User: The target is a plasmid stabilization protein from Cytophagales. Its site is mostly helical, with a stretch of strand near the N-terminus.

Target sequence: MQVYITPRAERNFDSIVDDIKQKWGQKTAKEFIQKVDEIFKLLKNYPLMGQVENNDIRGFQLSRQTRILYRIRDNKIIVLSFFDVRQDPKKKLG

Starting antibody Fv: VH: QVQLVQSGAEVKKPGASVKVSCKASGYSFSSNYMHWVRQAPGQGLEWMGYIIPKIDDTKYNEKFRGKATMTSDTSASTAYMELSSLRSDDTAVYYCARARLRQRPLDYWGQGTTVTVSS VL: DIVMTQSPSTLSASVGDRVTITCKASQDIDDDLAWYQQKPGKAPKLLISDAKFLQSGVPSRFSGSGSGTEFTLTISSLQPDDFATYFCQQYDDDSPTFGQGTKLEIK

Modelled complex:
Amino acid sequence: MQVYITPRAERNFDSIVDDIKQKWGQKTAKEFIQKVDEIFKLLKNYPLMGQVENNDIRGFQLSRQTRILYRIRDNKIIVLSFFDVRQDPKKKLG
Amino acid sequence: QVQLVQSGAEVKKPGASVKVSCKASGYSFSSNYMHWVRQAPGQGLEWMGYIIPKIDDTKYNEKFRGKATMTSDTSASTAYMELSSLRSDDTAVYYCARARLRQRPLDYWGQGTTVTVSS
Amino acid sequence: DIVMTQSPSTLSASVGDRVTITCKASQDIDDDLAWYQQKPGKAPKLLISDAKFLQSGVPSRFSGSGSGTEFTLTISSLQPDDFATYFCQQYDDDSPTFGQGTKLEIK
Repeated sequence: MQVYITPRAERNFDSIVDDIKQKWGQKTAKEFIQKVDEIFKLLKNYPLMGQVENNDIRGFQLSRQTRILYRIRDNKIIVLSFFDVRQDPKKKLG
Repeated sequence: QVQLVQSGAEVKKPGASVKVSCKASGYSFSSNYMHWVRQAPGQGLEWMGYIIPKIDDTKYNEKFRGKATMTSDTSASTAYMELSSLRSDDTAVYYCARARLRQRPLDYWGQGTTVTVSS
Repeated sequence: DIVMTQSPSTLSASVGDRVTITCKASQDIDDDLAWYQQKPGKAPKLLISDAKFLQSGVPSRFSGSGSGTEFTLTISSLQPDDFATYFCQQYDDDSPTFGQGTKLEIK
């Protein structure tokens, strides 16, 4: 199953990486990028592994702070957003 | 629209160096991988390495370690590859190409930069 | 390194023919395989990702299949625009490697 990343999710990802690099350094930012790559590989093979959040939206907890929201549609995984509680816990889909 | 525009052709003598540029537009340059791929005349494609501009992280094909140096300028959305101590067998077309995340295909390519090393 | 072996190296065919190009990986790469088309003097163009997913704007006569270690690119009815060199590439690890290429020539 193919993974697509929305423009919103890409901007969320960029913002989280910037924040991690600024606060925790380059090594930690690299580890986060690698973790996201690993999770996308898992989602490709196990699309249903995320918890159903509402309707057709699923969430997967990447870490204590970061959650991935995605939808399965037309045999594709559509990554809708990355949500980081340290940035704003109220911006799940907004 | 994603676009990668590379610097023009270069003719160099053995022992010189060359720096090829790749200017990106239409996407988040700093958070994506920029790969470099070479193609010698009449030959196939050979992966040289990548850079992640946002964290200034690089990985090289061991064949090109010490030969190639990959850098970037995130404020200019431009990736660079410098080849040192040029030899005639460094004559090739050099491509930059984007991957959206690690372990993804090269979905957009630059037009290529021909480097010719002749005595 | 993961070695990618393409066959054949050169393929002669006529407009309208069905052609198949094979790519073999030295280890299991799941479906982390791309196919590229390259015309003389041009950069490669991504045709297929994840072994079988056609990129936007690529004609439906192109298809890909396979997983694990063996993959195929098929052109169901060859058109004049399809005479080019085709490369497979694995991206299962962070050190991607290419097949040596298959030159598809007009018969």

How should I read the comparisons between variants?

Expert: All structures and changes in binding here come from computation, not experiment. Each trial makes one swap in the template, the best design so far, and is ranked against it. HC and LC mark the antibody's heavy and light chains, each numbered sequentially.

User: HC Ile55 in CDR-H2 rests against target Gln26, Lys30 and Ile33, and its backbone hydrogen-bonds to Gln26. What does HC Ile55 to Met do?

Expert: It is predicted to destabilize the complex, so Ile stays. The methionine cannot be placed reliably, leaving its contacts unknown. A flexible chain may fill this spot less well than a branched one.

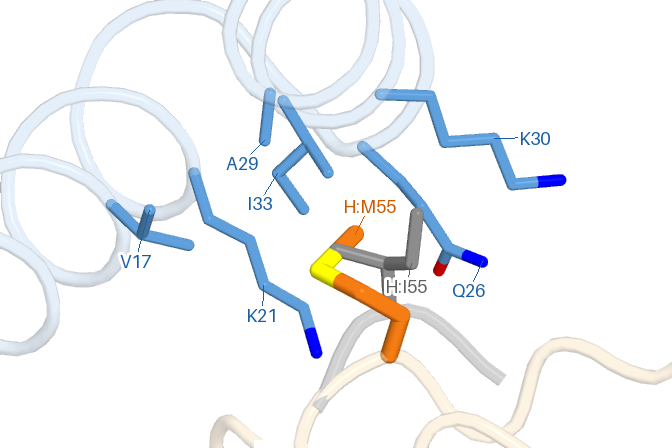
HC Ile55 to Met near target Gln26, Lys30 and Ile33, with the old side chain gray, the new one orange and target residues blue. Throughout, dashed lines are the polar contacts of just the one model drawn; a bond that most other predictions lack is treated as absent in the text.

User: HC Ser31 in CDR-H1 touches target Phe13 and hydrogen-bonds to Asp14. How about HC Ser31 to Val?

Expert: This swap is predicted to stabilize the complex and enters the template. Valine gives up the hydrogen bond but lies against both residues, while HC Ser28 and HC Asn32 gain hydrogen bonds to target Glu10. A small nonpolar group beside the phenyl ring probably helps seat the loop.

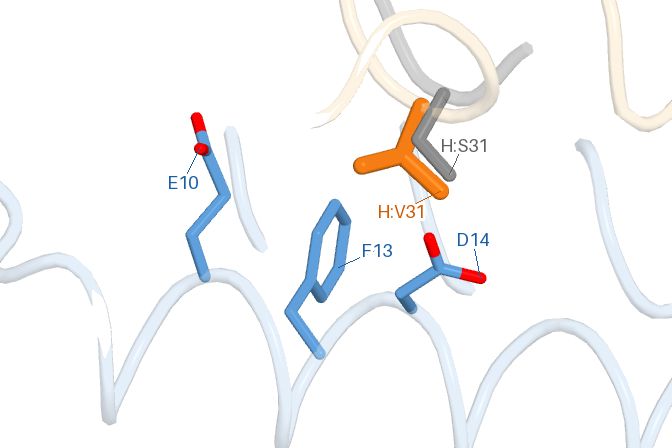
HC Ser31 to Val, with target Glu10, Phe13 and Asp14.

User: HC Asn32 now hydrogen-bonds to target Glu10. What follows from HC Asn32 to Ile?

Expert: The predicted complex is less stable, and Asn is kept. Isoleucine makes no lasting target contact, and HC Ser28 loses its hold on target Glu10 and Asp14. The amide may help position this part of the loop.

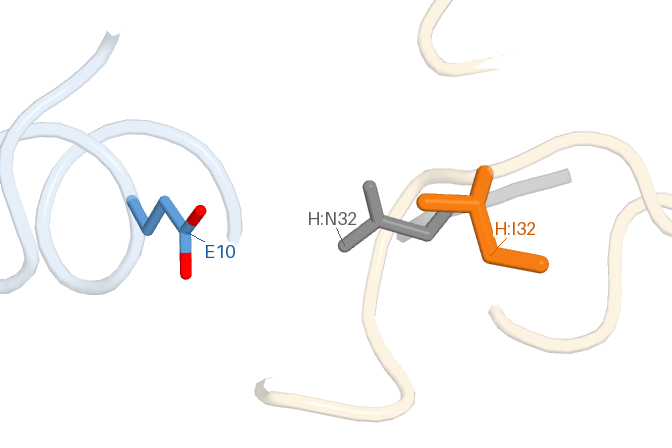
HC Asn32 to Ile, with target Glu10.

User: And HC Ser30 to Asn, where the serine hydrogen-bonds to target Asp14?

Expert: That is predicted to destabilize the complex, so the template keeps Ser. Asparagine finds no steady partner on the target. Though also polar, it may have the wrong reach to replace the short hydroxyl.

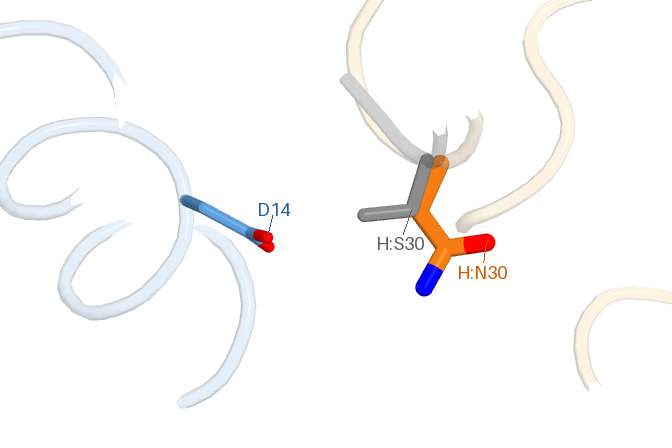
HC Ser30 to Asn, with target Asp14.

User: LC Asp30 in CDR-L1 forms a salt bridge with target Lys41. What about LC Asp30 to Ser?

Expert: Predicted stability is about the same, and the template stands. Serine has no persistent target contact. The bridge may be dispensable because LC Asp32 and LC Asp92 also pair with that lysine.

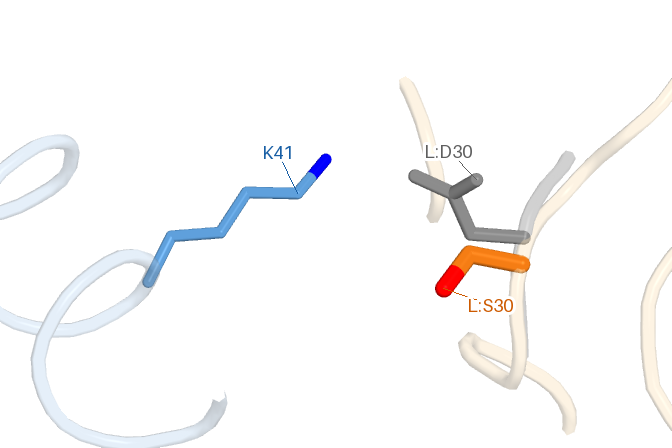
LC Asp30 to Ser, with target Lys41.

User: HC Ile52 in CDR-H2 only grazes target Ile33. How does HC Ile52 to Phe fare?

Expert: It is predicted to stabilize the complex, and it joins HC Val31 in the template. The ring packs against target Ile33, so the larger hydrophobic side chain likely closes a gap.

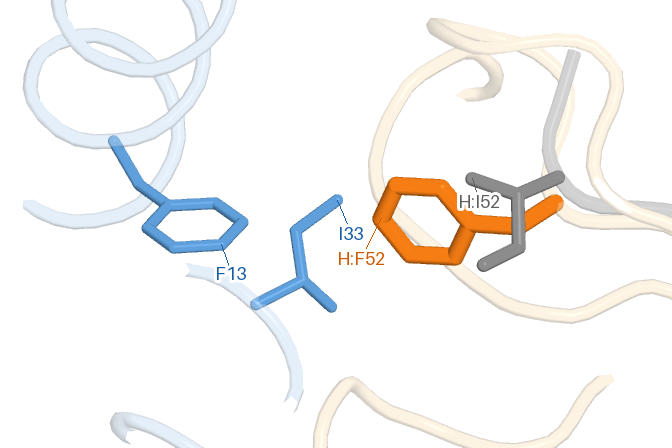
HC Ile52 to Phe, with target Phe13 and Ile33.

User: In this template, HC Ser28 of CDR-H1 lies against target Glu10. What happens with HC Ser28 to Arg?

Expert: The prediction is a more stable complex, so Arg is carried forward. It runs along target Glu10, Arg11 and Asp14 and forms a salt bridge with Asp14. HC Val31 also gains contact with target Glu10, and HC Ile55 with target Ala29. The bridge and added packing seem to outweigh the nearby positive charge of target Arg11.

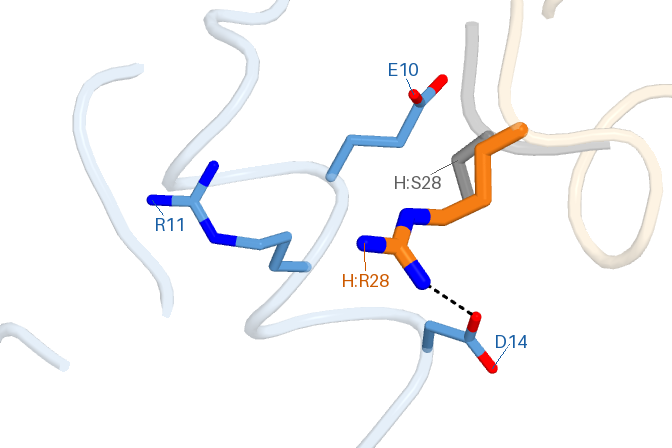
HC Ser28 to Arg, with target Glu10, Arg11 and Asp14.

User: LC Asp50 in CDR-L2 hydrogen-bonds to target Gln2 and pairs with the charge of Lys44. What does LC Asp50 to Ser give?

Expert: It is predicted to destabilize the complex and is set aside. Serine only brushes those two residues, and HC Arg102 shifts its packing from target Gln34 to Asp37. Losing the carboxylate's salt bridge and hydrogen bond is the likely cost.

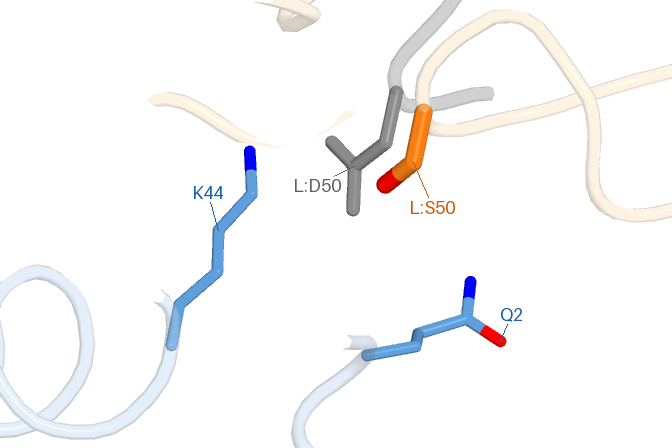
LC Asp50 to Ser, with target Gln2 and Lys44.

User: What about LC Asp50 to Phe, at that same spot beside target Gln2 and Lys44?

Expert: Destabilization is predicted here too, so Asp remains. The ring leans on target Gln2 but replaces neither polar bond, and several HC contacts disappear, including a hydrogen bond from HC Tyr33 to target Asp37. Together, the two swaps suggest that this position needs the acid.

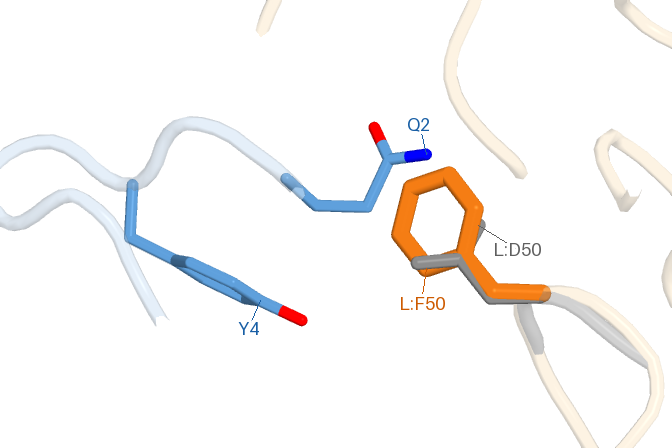
LC Asp50 to Phe, with target Gln2 and Tyr4 and the old binder overlaid on the new pose.

User: Returning to HC Asn32 and its hydrogen bond with target Glu10, how does HC Asn32 to His compare?

Expert: It is predicted to destabilize the complex greatly, and Asn stays. Histidine keeps the hydrogen bond and adds packing against Glu10, while HC Ile55 loses touch with target Ala29. The contacts don't explain so large a drop. Since Ile also ranks lower, asparagine's size and shape may matter along with its polarity.

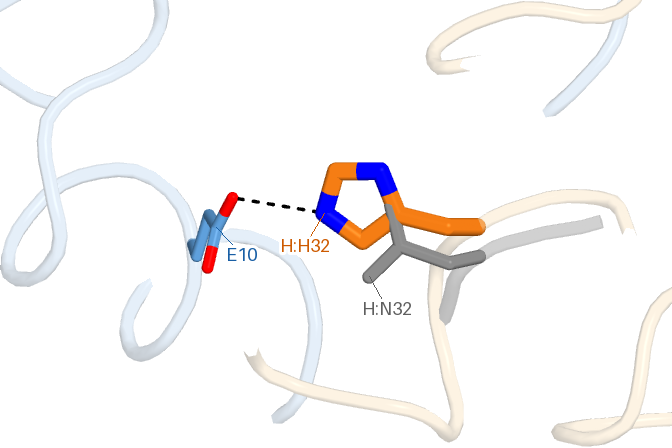
HC Asn32 to His, with target Glu10.

User: LC Phe53 in CDR-L2 sits against target Gln2. What is the effect of LC Phe53 to Tyr?

Expert: The swap is predicted to be roughly neutral, so Phe is retained. Tyrosine preserves the packing and hydrogen-bonds to the backbone of target Met1. That gain may be offset by hydrogen bonds lost between HC Tyr33 and target Asp37, and between the LC Asp92 backbone and target Lys41.

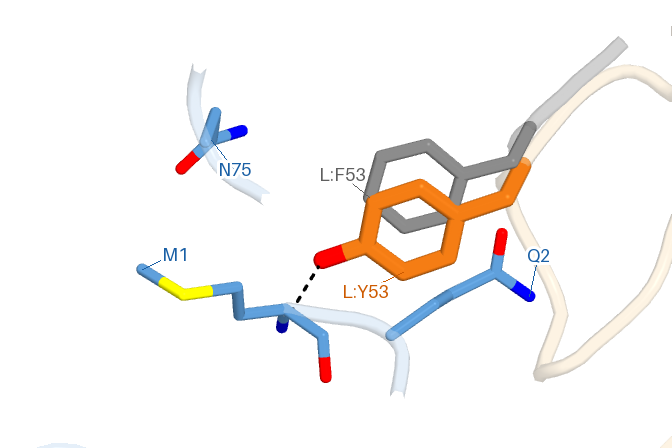
LC Phe53 to Tyr, with target Met1, Gln2 and Asn75.

User: LC Asp32 in CDR-L1 forms salt bridges with target Lys41 and Lys44. How does the trial of LC Asp32 to Thr go?

Expert: Computed stability hardly moves, and the template is unchanged. Threonine loses both bridges and just skims Lys44. Among other shifts, HC Gln103 gains a hydrogen bond to target Lys41 and HC Leu101 meets target Ile5, which may compensate.

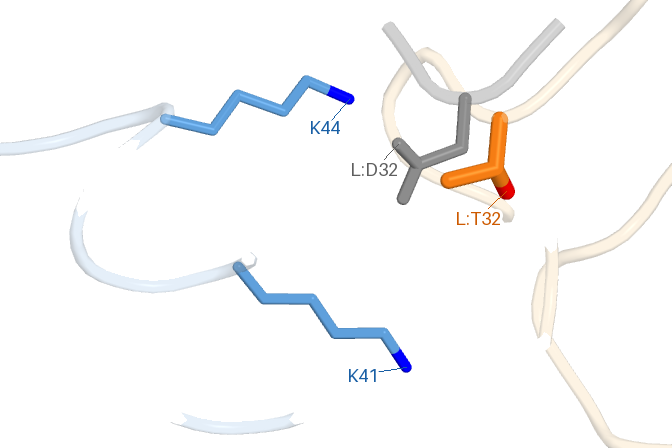
LC Asp32 to Thr, with target Lys41 and Lys44.

User: And LC Phe53 to Asn, replacing the ring that touches target Gln2?

Expert: This is predicted to destabilize the complex, so Phe stays. Asparagine still lies against Gln2, so the contacts alone give no reason. As Tyr is tolerated, a broad aromatic face may be what counts.

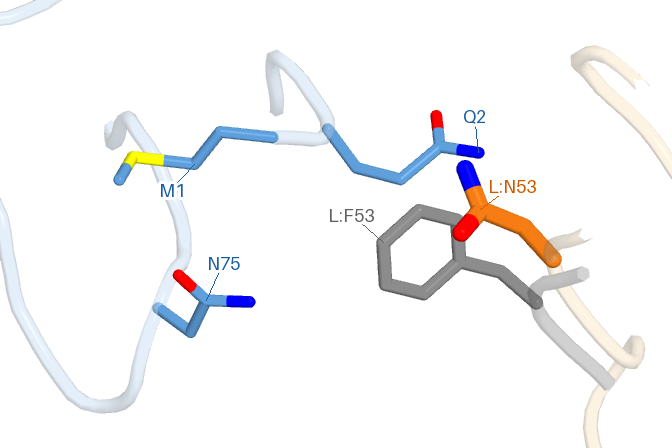
LC Phe53 to Asn, with target Met1, Gln2 and Asn75.

User: LC Asp31 in CDR-L1 has a salt bridge to target Lys44. What comes of LC Asp31 to Gln?

Expert: A less stable complex is predicted, and the swap is dropped. The neutral glutamine makes no sustained target contact. This bridge probably contributes even though other LC acids reach the same lysine.

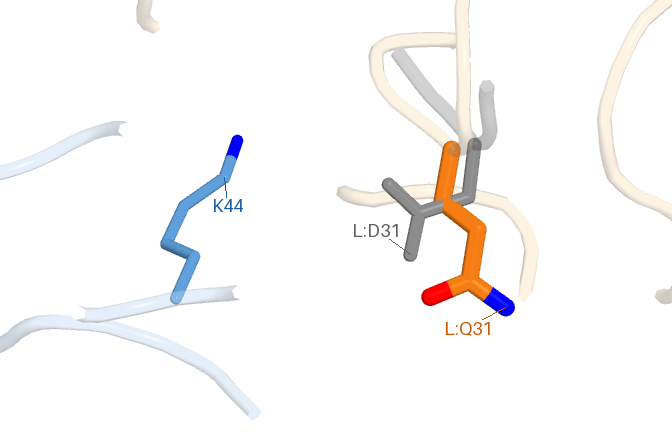
LC Asp31 to Gln, with target Lys44.

User: HC Val31 nestles against target Glu10, Phe13 and Asp14. What does HC Val31 to Lys do?

Expert: It is predicted to destabilize the complex severely, so Val remains. Lysine touches Asp14 and forms a salt bridge with it, but leaves Glu10 and Phe13, and HC Arg28 loses its packing against target Glu10 and Arg11. With Val ahead of both Ser and Lys, compact nonpolar packing appears more valuable here than a polar bond to Asp14.

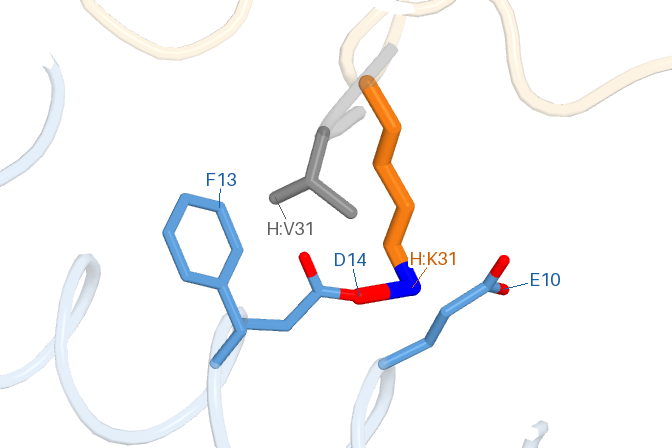
HC Val31 to Lys, with target Glu10, Phe13 and Asp14.

User: Which variant ranks highest overall?

Expert: The one combining HC Ser28 to Arg, HC Ser31 to Val and HC Ile52 to Phe. Its complex is predicted to be far more stable than the starting one, and its interface is modelled with confidence.

Its sequence: VH: QVQLVQSGAEVKKPGASVKVSCKASGYRFSVNYMHWVRQAPGQGLEWMGYIFPKIDDTKYNEKFRGKATMTSDTSASTAYMELSSLRSDDTAVYYCARARLRQRPLDYWGQGTTVTVSS VL: DIVMTQSPSTLSASVGDRVTITCKASQDIDDDLAWYQQKPGKAPKLLISDAKFLQSGVPSRFSGSGSGTEFTLTISSLQPDDFATYFCQQYDDDSPTFGQGTKLEIK

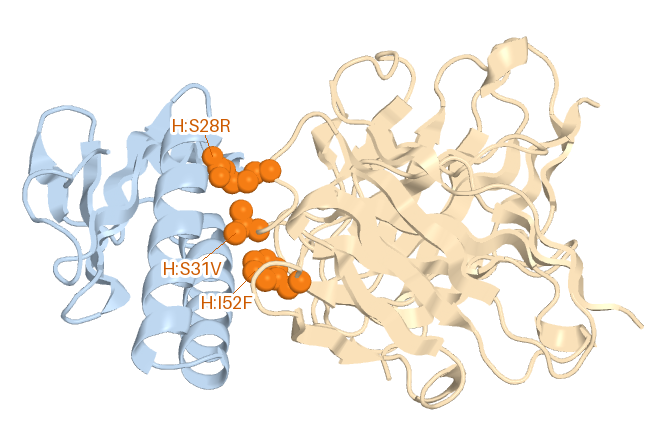
The whole final complex, with the target pale blue, the binder pale orange and the side chains that differ from the start as orange spheres.

User: What does this target want from a binder?

Expert: Around target Glu10, Phe13 and Asp14, the predictions favor a long, positive Arg at HC 28, a short hydroxyl at HC 30, a compact Val at HC 31 and Asn at HC 32. Near target Ile33 they favor hydrophobic packing, from Phe at HC 52 and Ile at HC 55. Around target Lys44 and Gln2 they favor acids at LC 31 and LC 50 and an aromatic ring at LC 53, while the acids at LC 30 and LC 32 each look replaceable on their own.

The modelled interface also has salt bridges from HC Lys54 to target Asp14 and Asp18, HC Asp57 to target Lys30 and LC Asp92 to target Lys41, with HC Leu101 against target Phe40, though no trial tests these positions.

The predictions weigh most heavily against Lys at HC 31 and His at HC 32, even though each makes a polar bond to the target. They also disfavor Asn at HC 30 or LC 53, Ile at HC 32, Met at HC 55 and removing the charge at LC 31 or LC 50.